# Designing a minibinder for PTS sugar transporter subunit IIA

The target is PTS sugar transporter subunit IIA from Leptotrichiaceae.

Target sequence: MKKITDYLKVETVNLNLEAKDKKAVLKELFEQLQNSSEITDKSKCYEDLLEREKLGSTGIGEGFAIPHAKSDFVKELIMTVGISKNPIEYDAVDGKPVNIFFMFLSPNELSQEYLILLAKISRFIREPNFKSELLSAKSKEEIAEILLSKEED

Starting binder sequence: QDDELLREAFELFKELPEDVMRAIERGEENALQNFFLFLLVAREFLEYFREEKERREDDDDDDDDVEDAFREFAVIFREVFELLQ

In silico complex, binder last:
Amino acid sequence: MKKITDYLKVETVNLNLEAKDKKAVLKELFEQLQNSSEITDKSKCYEDLLEREKLGSTGIGEGFAIPHAKSDFVKELIMTVGISKNPIEYDAVDGKPVNIFFMFLSPNELSQEYLILLAKISRFIREPNFKSELLSAKSKEEIAEILLSKEED
Amino acid sequence: QDDELLREAFELFKELPEDVMRAIERGEENALQNFFLFLLVAREFLEYFREEKERREDDDDDDDDVEDAFREFAVIFREVFELLQ
């Protein structure tokens, strides 16, 4: 069975997001993944991400957002992480800004893998100290180590 | 293989409604976050069950776990939503 870290494109992780608002951060995060070999049409895949976000904000509160989409223009489930030291206005459900983003894209055919990834991320987000651990990470590899540690708990 | 992943995902998902109800009852600061996580995850499960129902043309025993999960999910969703009214 694949682990959550098997979907993480560690080399794409960005510990210093520069965007200041929702539109900019969605673009910055997508640009982290857009050159991955799994994406077959960057423009259409990005449009699918934007259309999903229009259905309802993925800013789930307490500084987290999980922008995500299913798309015919990605071949495998992939994920990246973005962290901003400055809070970003993201229209989160609690009205507060966001610092930590998990973005993932899935083909429609991998619905079960998509569900398990979402369920695991939601569990990690609910754990104490998860936010502070991520904000204290000093490298892309440390992000991956934190996620692996939480999955093994 | 596919059924095993679905079972794992659903077991992880079922923890979330209990956490939502507990957080709401206790007035925890993370109650809103837990609720919106529940809604977001629940939406994806609902889409999965609808797509799976459309793919399957008959009603056999292999569907019992999927249908049970859908019914349990619908009850939980309504209960959580009514607590927030």

Every structure and effect described here is computed, with outcomes drawn from a model's rating of the predicted interface rather than from experiment.

## L32R+Q33F

The first candidate, L32R+Q33F, scores far below the starting design. In the binder's second helix, L32 originally rests against target D94, while Q33 touches target I60 and E62 and hydrogen-bonds to the backbone of G61. Phenylalanine cannot make that side-chain bond, but the model finds no reliable placement for this candidate, so the cause stays open.

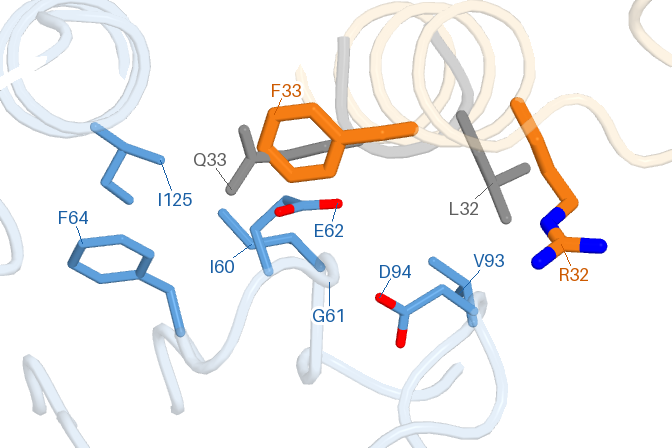
L32R+Q33F near target I60, E62 and D94, with old side chains in gray, new ones in orange and target residues in blue. Only one of the repeated predictions is pictured each time, with dashes for its possible hydrogen bonds; the description keeps to bonds found in a majority of the models.

## Q33I+R43A

Q33I+R43A is predicted to bind more weakly than the starting design, which remains the running best. Isoleucine gives up the hydrogen bond to target G61. Alanine, further along the second helix, removes a positive charge near target R52 but also the long side chain that reaches target L55. The modelled complex is too uncertain to show which change matters.

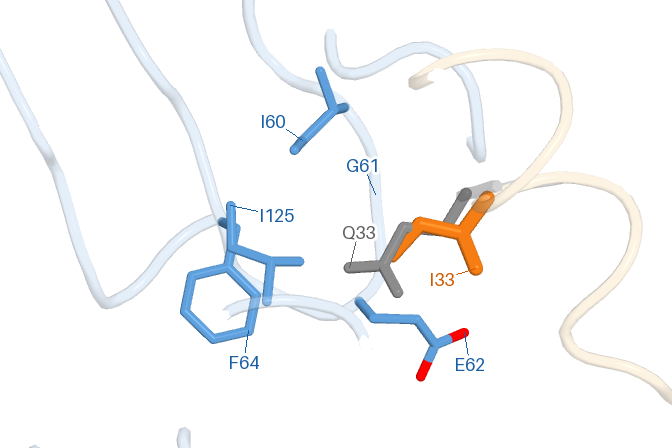
Q33I beside target I60, G61 and E62.

## Q33F+D63S

With Q33F+D63S, predicted binding is greatly improved, and this candidate becomes the running best. Binder F33 lies against target I60, G61 and E62 and also reaches I125, while binder L32 loses target D94. Loop position 63 makes no lasting target contact before or after.

An aromatic ring between isoleucines plausibly repays the lost hydrogen bond, although D63S may contribute too. Since Q33F also appears in the first candidate, suspicion there shifts toward L32R.

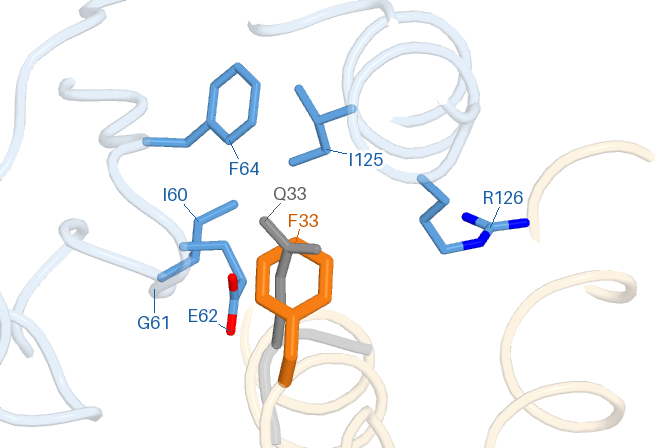
Q33F among target I60, G61, E62 and I125.

## L6S+V41Y

L6S+V41Y is predicted to be very harmful. In the running best, L6 of the first helix touches target Q112, and V41 of the second meets target L118. Serine offers less nonpolar surface, and tyrosine may be too large for valine's space. Both explanations are tentative because the candidate cannot be positioned with confidence.

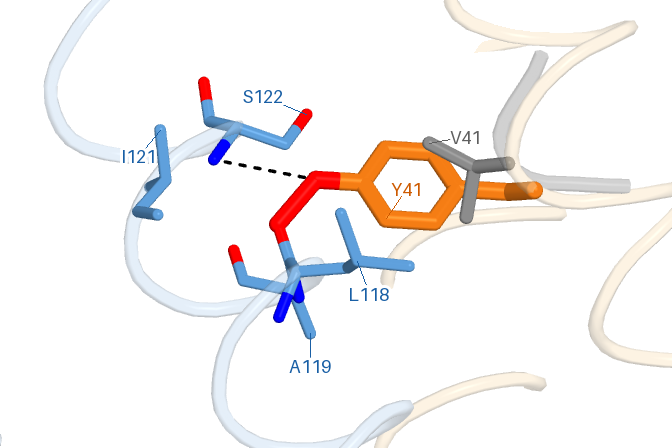
V41Y near target L118, A119 and S122.

## D2R+F36N

D2R+F36N scores above the running best and takes its place. Near the binder's N-terminus, R2 rests against target Q112 without the backbone hydrogen bond that D2 makes. In the second helix, N36 still touches target V93, so that contact needs no aromatic ring. Binder E44 gains packing against target H68, while binder L5 and L6 lose their contacts with target M1 and Q112, respectively. These mixed shifts do not clearly explain the gain.

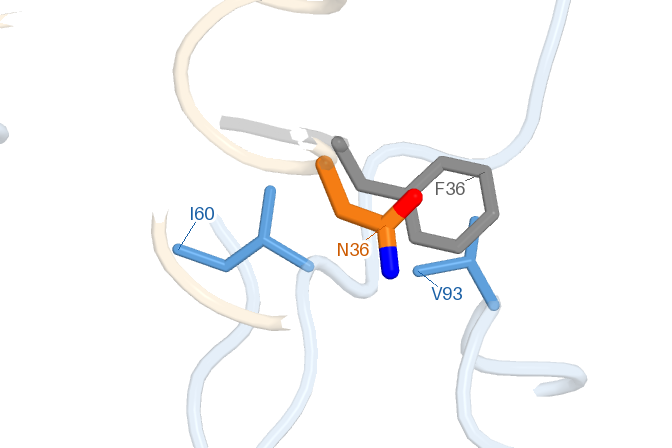
F36N beside target I60 and V93.

## A9L+F45A

Predicted binding is sharply reduced by A9L+F45A. Binder A9, in the first helix, sits against target L115 and I116, whereas the larger L9 only grazes L115. In the second helix, A45 still touches L115, with a much smaller side chain. Binder E8, L12 and E15 also lose contacts with target I116, K120 and R123, respectively. Leucine may push the first helix away, though removing the F45 ring could also unsettle it.

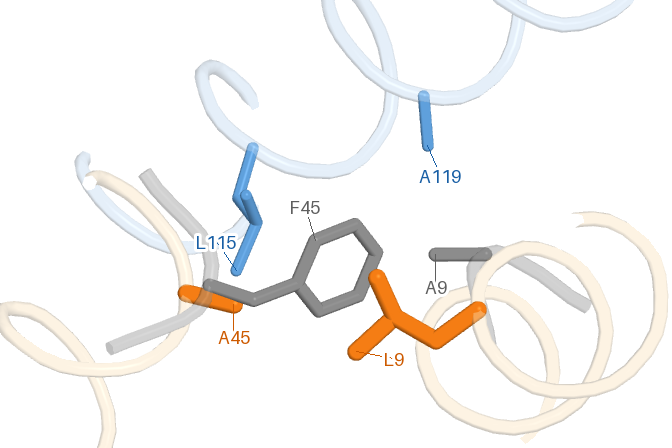
A9L+F45A near target L115 and A119, with the old binder laid onto the new pose.

## L5F+E44D

L5F+E44D scores below the running best. In the first helix, F5 keeps leucine's contacts with target Q112, E113 and I116 and adds M1. In the second, D44 retains a hydrogen bond to target H68 and gains one to Y114, but loses glutamate's salt bridge to R52 and its packing against H68. Aspartate is one carbon shorter, so insufficient reach is a reasonable inference. New contacts alone do not guarantee a better design.

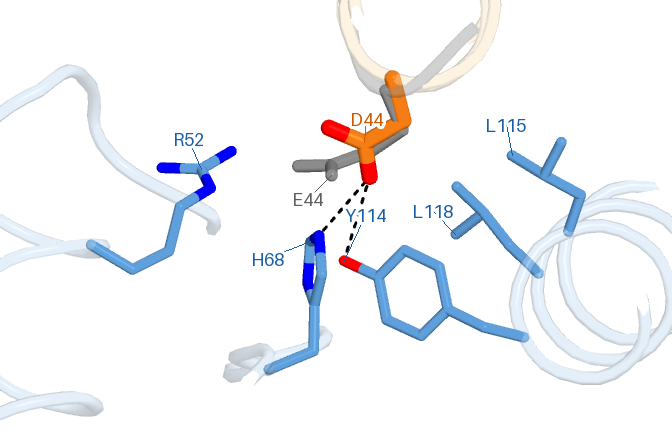
E44D among target R52, H68, Y114 and L118.

## E8N+R43A

The E8N+R43A candidate is predicted to bind more weakly. Binder E8, in the first helix, touches target M1 and I116, while the shorter N8 keeps only M1. A43 removes the like charge near target R52 but makes no lasting contact. Binder L40 also loses target L118, although binder R2 gains a backbone hydrogen bond to Q112. The lost packing may outweigh any relief from repulsion.

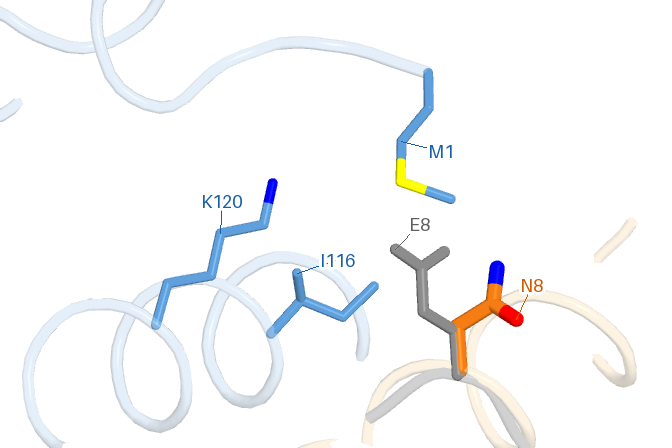
E8N near target M1, I116 and K120.

## E25R+F77M

E25R+F77M is predicted to be helpful and is carried forward as the running best. Position 25 lies in the binder's first helix and position 77 in its third, and neither consistently touches the target before or after. Contacts therefore do not explain the result. An indirect effect of surface charge or helix packing is possible.

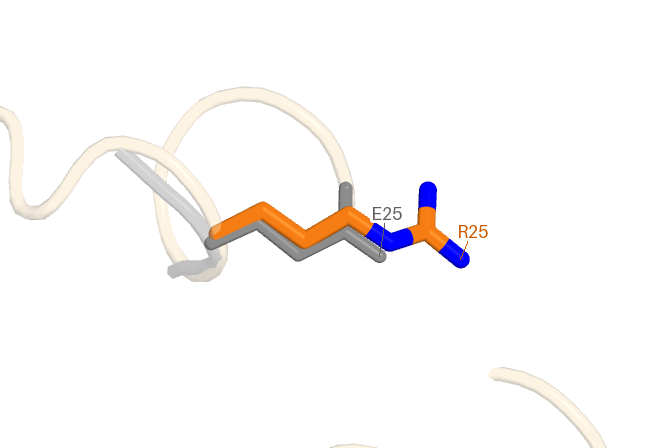
E25R, with no target residue close enough to be drawn.

## E15D+L37I

E15D+L37I scores well below the running best. In the first helix, E15 forms a salt bridge with target R123, but D15 loses it and merely brushes R126. In the second, I37 keeps leucine's contacts with target I60, S122 and R126 and adds I125. Binder E8 also loses target M1. The broken salt bridge is the most visible suspect, although isoleucine's branching near the backbone could also suit the helix less well.

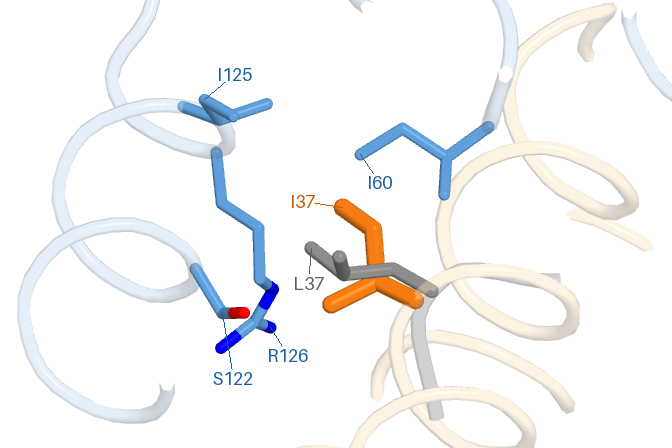
L37I among target I60, S122, I125 and R126.

## L6Q+A9Y

With L6Q+A9Y, predicted binding is greatly reduced. Binder L6 only skims target Q112, and A9 fits against L115 and I116; neither new residue holds a contact. Binder L5 and E8 lose contacts too, while binder E4 now touches target I116, pairs with K120 and approaches the like-charged E151. This suggests that the first helix shifts, perhaps because tyrosine cannot fit where alanine does.

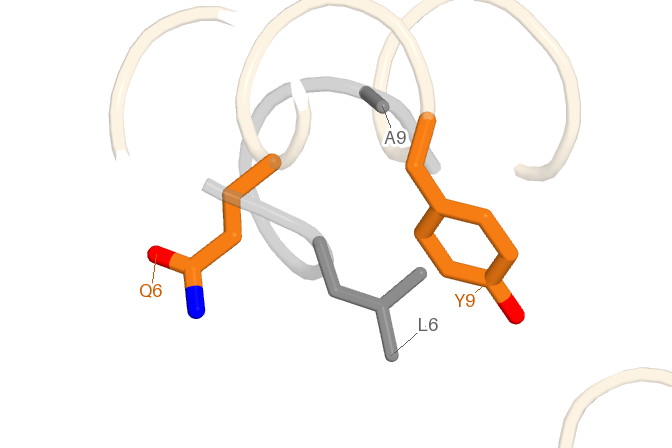
L6Q+A9Y, with the old binder laid onto the new pose and no target residue close enough to be drawn.

## Q1S+R2S

Q1S+R2S leaves predicted binding essentially unchanged, and the running best stands. Binder position 1 makes no stable contact either way, and S2 touches target Q112 more lightly than R2 does. The binder's tip seems tolerant, which hints that the earlier gain from D2R+F36N does not require arginine itself.

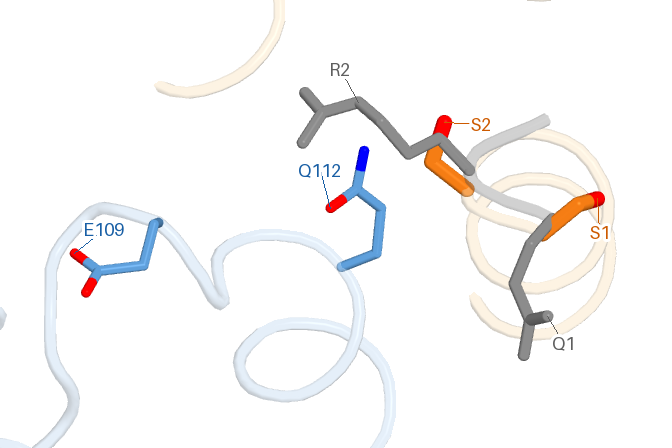
Q1S+R2S near target E109 and Q112.

## L6F+F13D

L6F+F13D is predicted to be very harmful. Both positions lie in the first helix, where L6 and F13 make only glancing contact with target Q112 and A119, respectively. No dependable complex emerges for the candidate. These hydrophobic residues may support the binder's own fold, which a bulkier ring or a new charge could disturb.

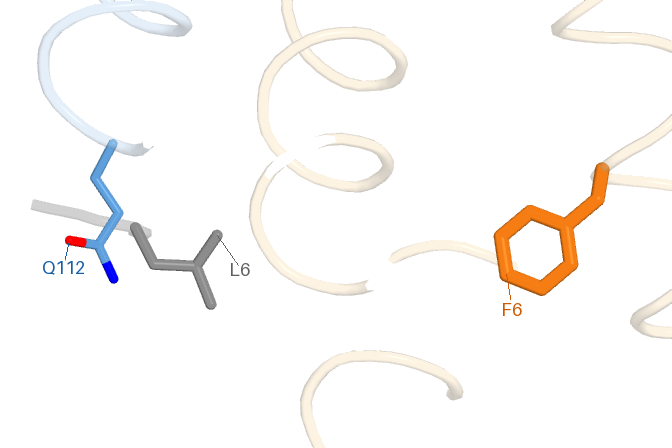
L6F near target Q112, with the variant laid onto the earlier design's pose.

## E15D+E44L

Predicted binding falls steeply with E15D+E44L. Binder E15 pairs with target R123, and E44 pairs with target R52 and hydrogen-bonds to H68. Aspartate shortens the first side chain, and leucine can make neither polar interaction of the second. The candidate's placement is unreliable, but the result fits the earlier suggestion that both sites favor glutamate.

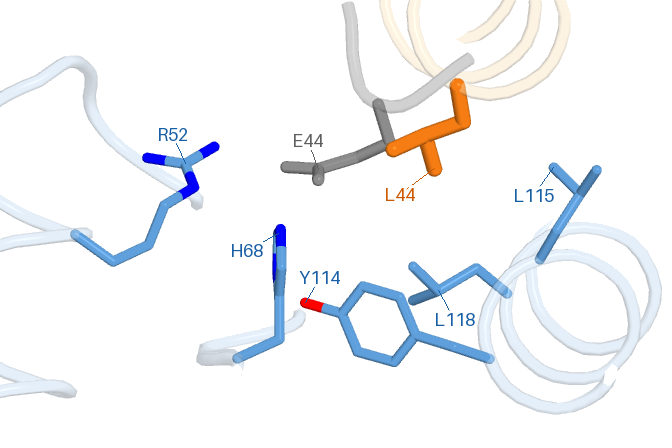
E44L near target R52, H68 and L118.

## A9Y+R43L

A9Y+R43L scores far below the running best. Binder Y9 touches target L115 and A119 but gives up alanine's contact with I116. L43 sheds the charge near target R52 along with the contact to L55. Binder L40 loses target T58, and binder F45 loses L115. Crowding at position 9 again seems likely, though its effect cannot be separated from that of R43L.

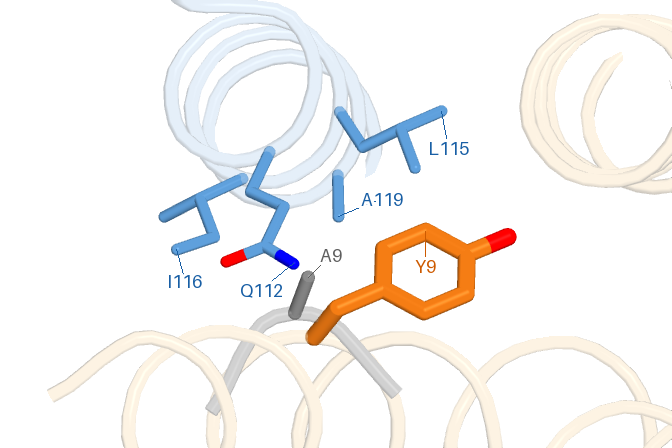
A9Y near target L115, I116 and A119.

## L16E+L37F

L16E+L37F is predicted to bind much more weakly. Binder L16, in the first helix, lies against target R126, and L37, in the second, meets I60, S122 and R126. Glutamate could in principle pair with the arginine, but it sacrifices nonpolar surface, while phenylalanine may overfill leucine's site. With no trustworthy model of this complex, both ideas remain conjecture.

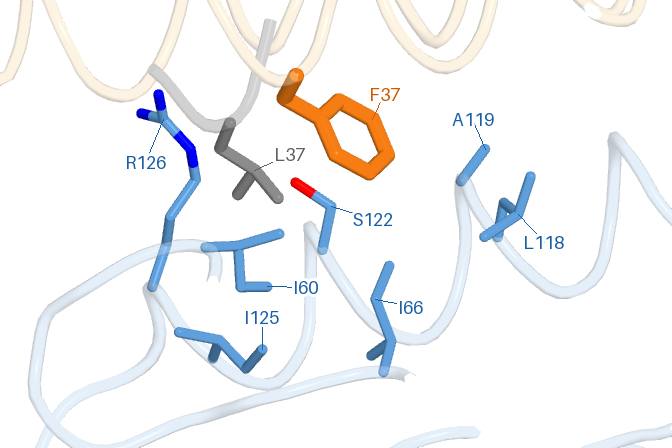
L37F near target I60, S122, I125 and R126.

## The overall best design

The best design combines Q33F+D63S, D2R+F36N and E25R+F77M. It scores far above the starting design, and its interface is predicted with confidence.

Final binder sequence: QRDELLREAFELFKELPEDVMRAIRRGEENALFNFNLFLLVAREFLEYFREEKERREDDDDDSDDVEDAFREFAVIMREVFELLQ

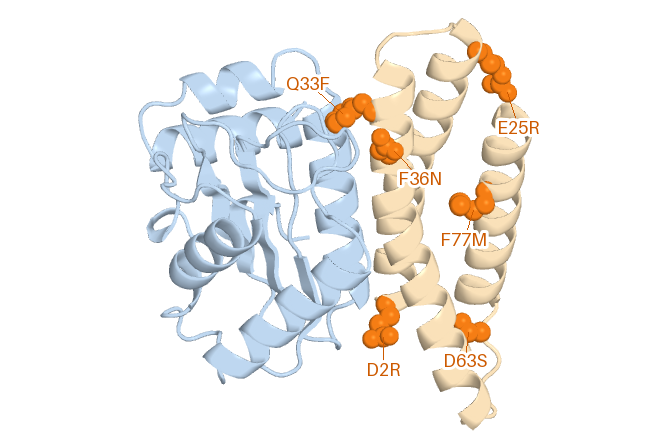
The whole final complex, with the target pale blue, the binder pale orange and side chains that differ from the start as orange spheres.

## What this target wants from a binder

Because replacements come in pairs, preferences at single positions are inferences. The predictions favor a second helix with a hydrophobic face: binder F33 against target I60 and I125, L37 between I60 and R126, L40 and V41 against L118, and F45 and Y48 against L115. Position 36 accepts a smaller polar residue. In the first helix, they favor a small A9 against target L115 and I116, flanked by binder L5, E8, L12 and L16.

Acidic side chains meet the target's positive charges: binder E15 with R123, D19 with R126, E44 with R52 and E51 with K70. Glutamate's length appears to matter at 15 and 44, while D19 and E51 are never varied.

The predictions argue against enlarging binder positions 9, 37 or 41, and against shortening or neutralizing the contacting glutamates. Every candidate that replaces L6 or R43 also scores lower, so neither a faint contact nor a nearby like charge makes a residue safe to change. The binder's first two positions appear the most forgiving.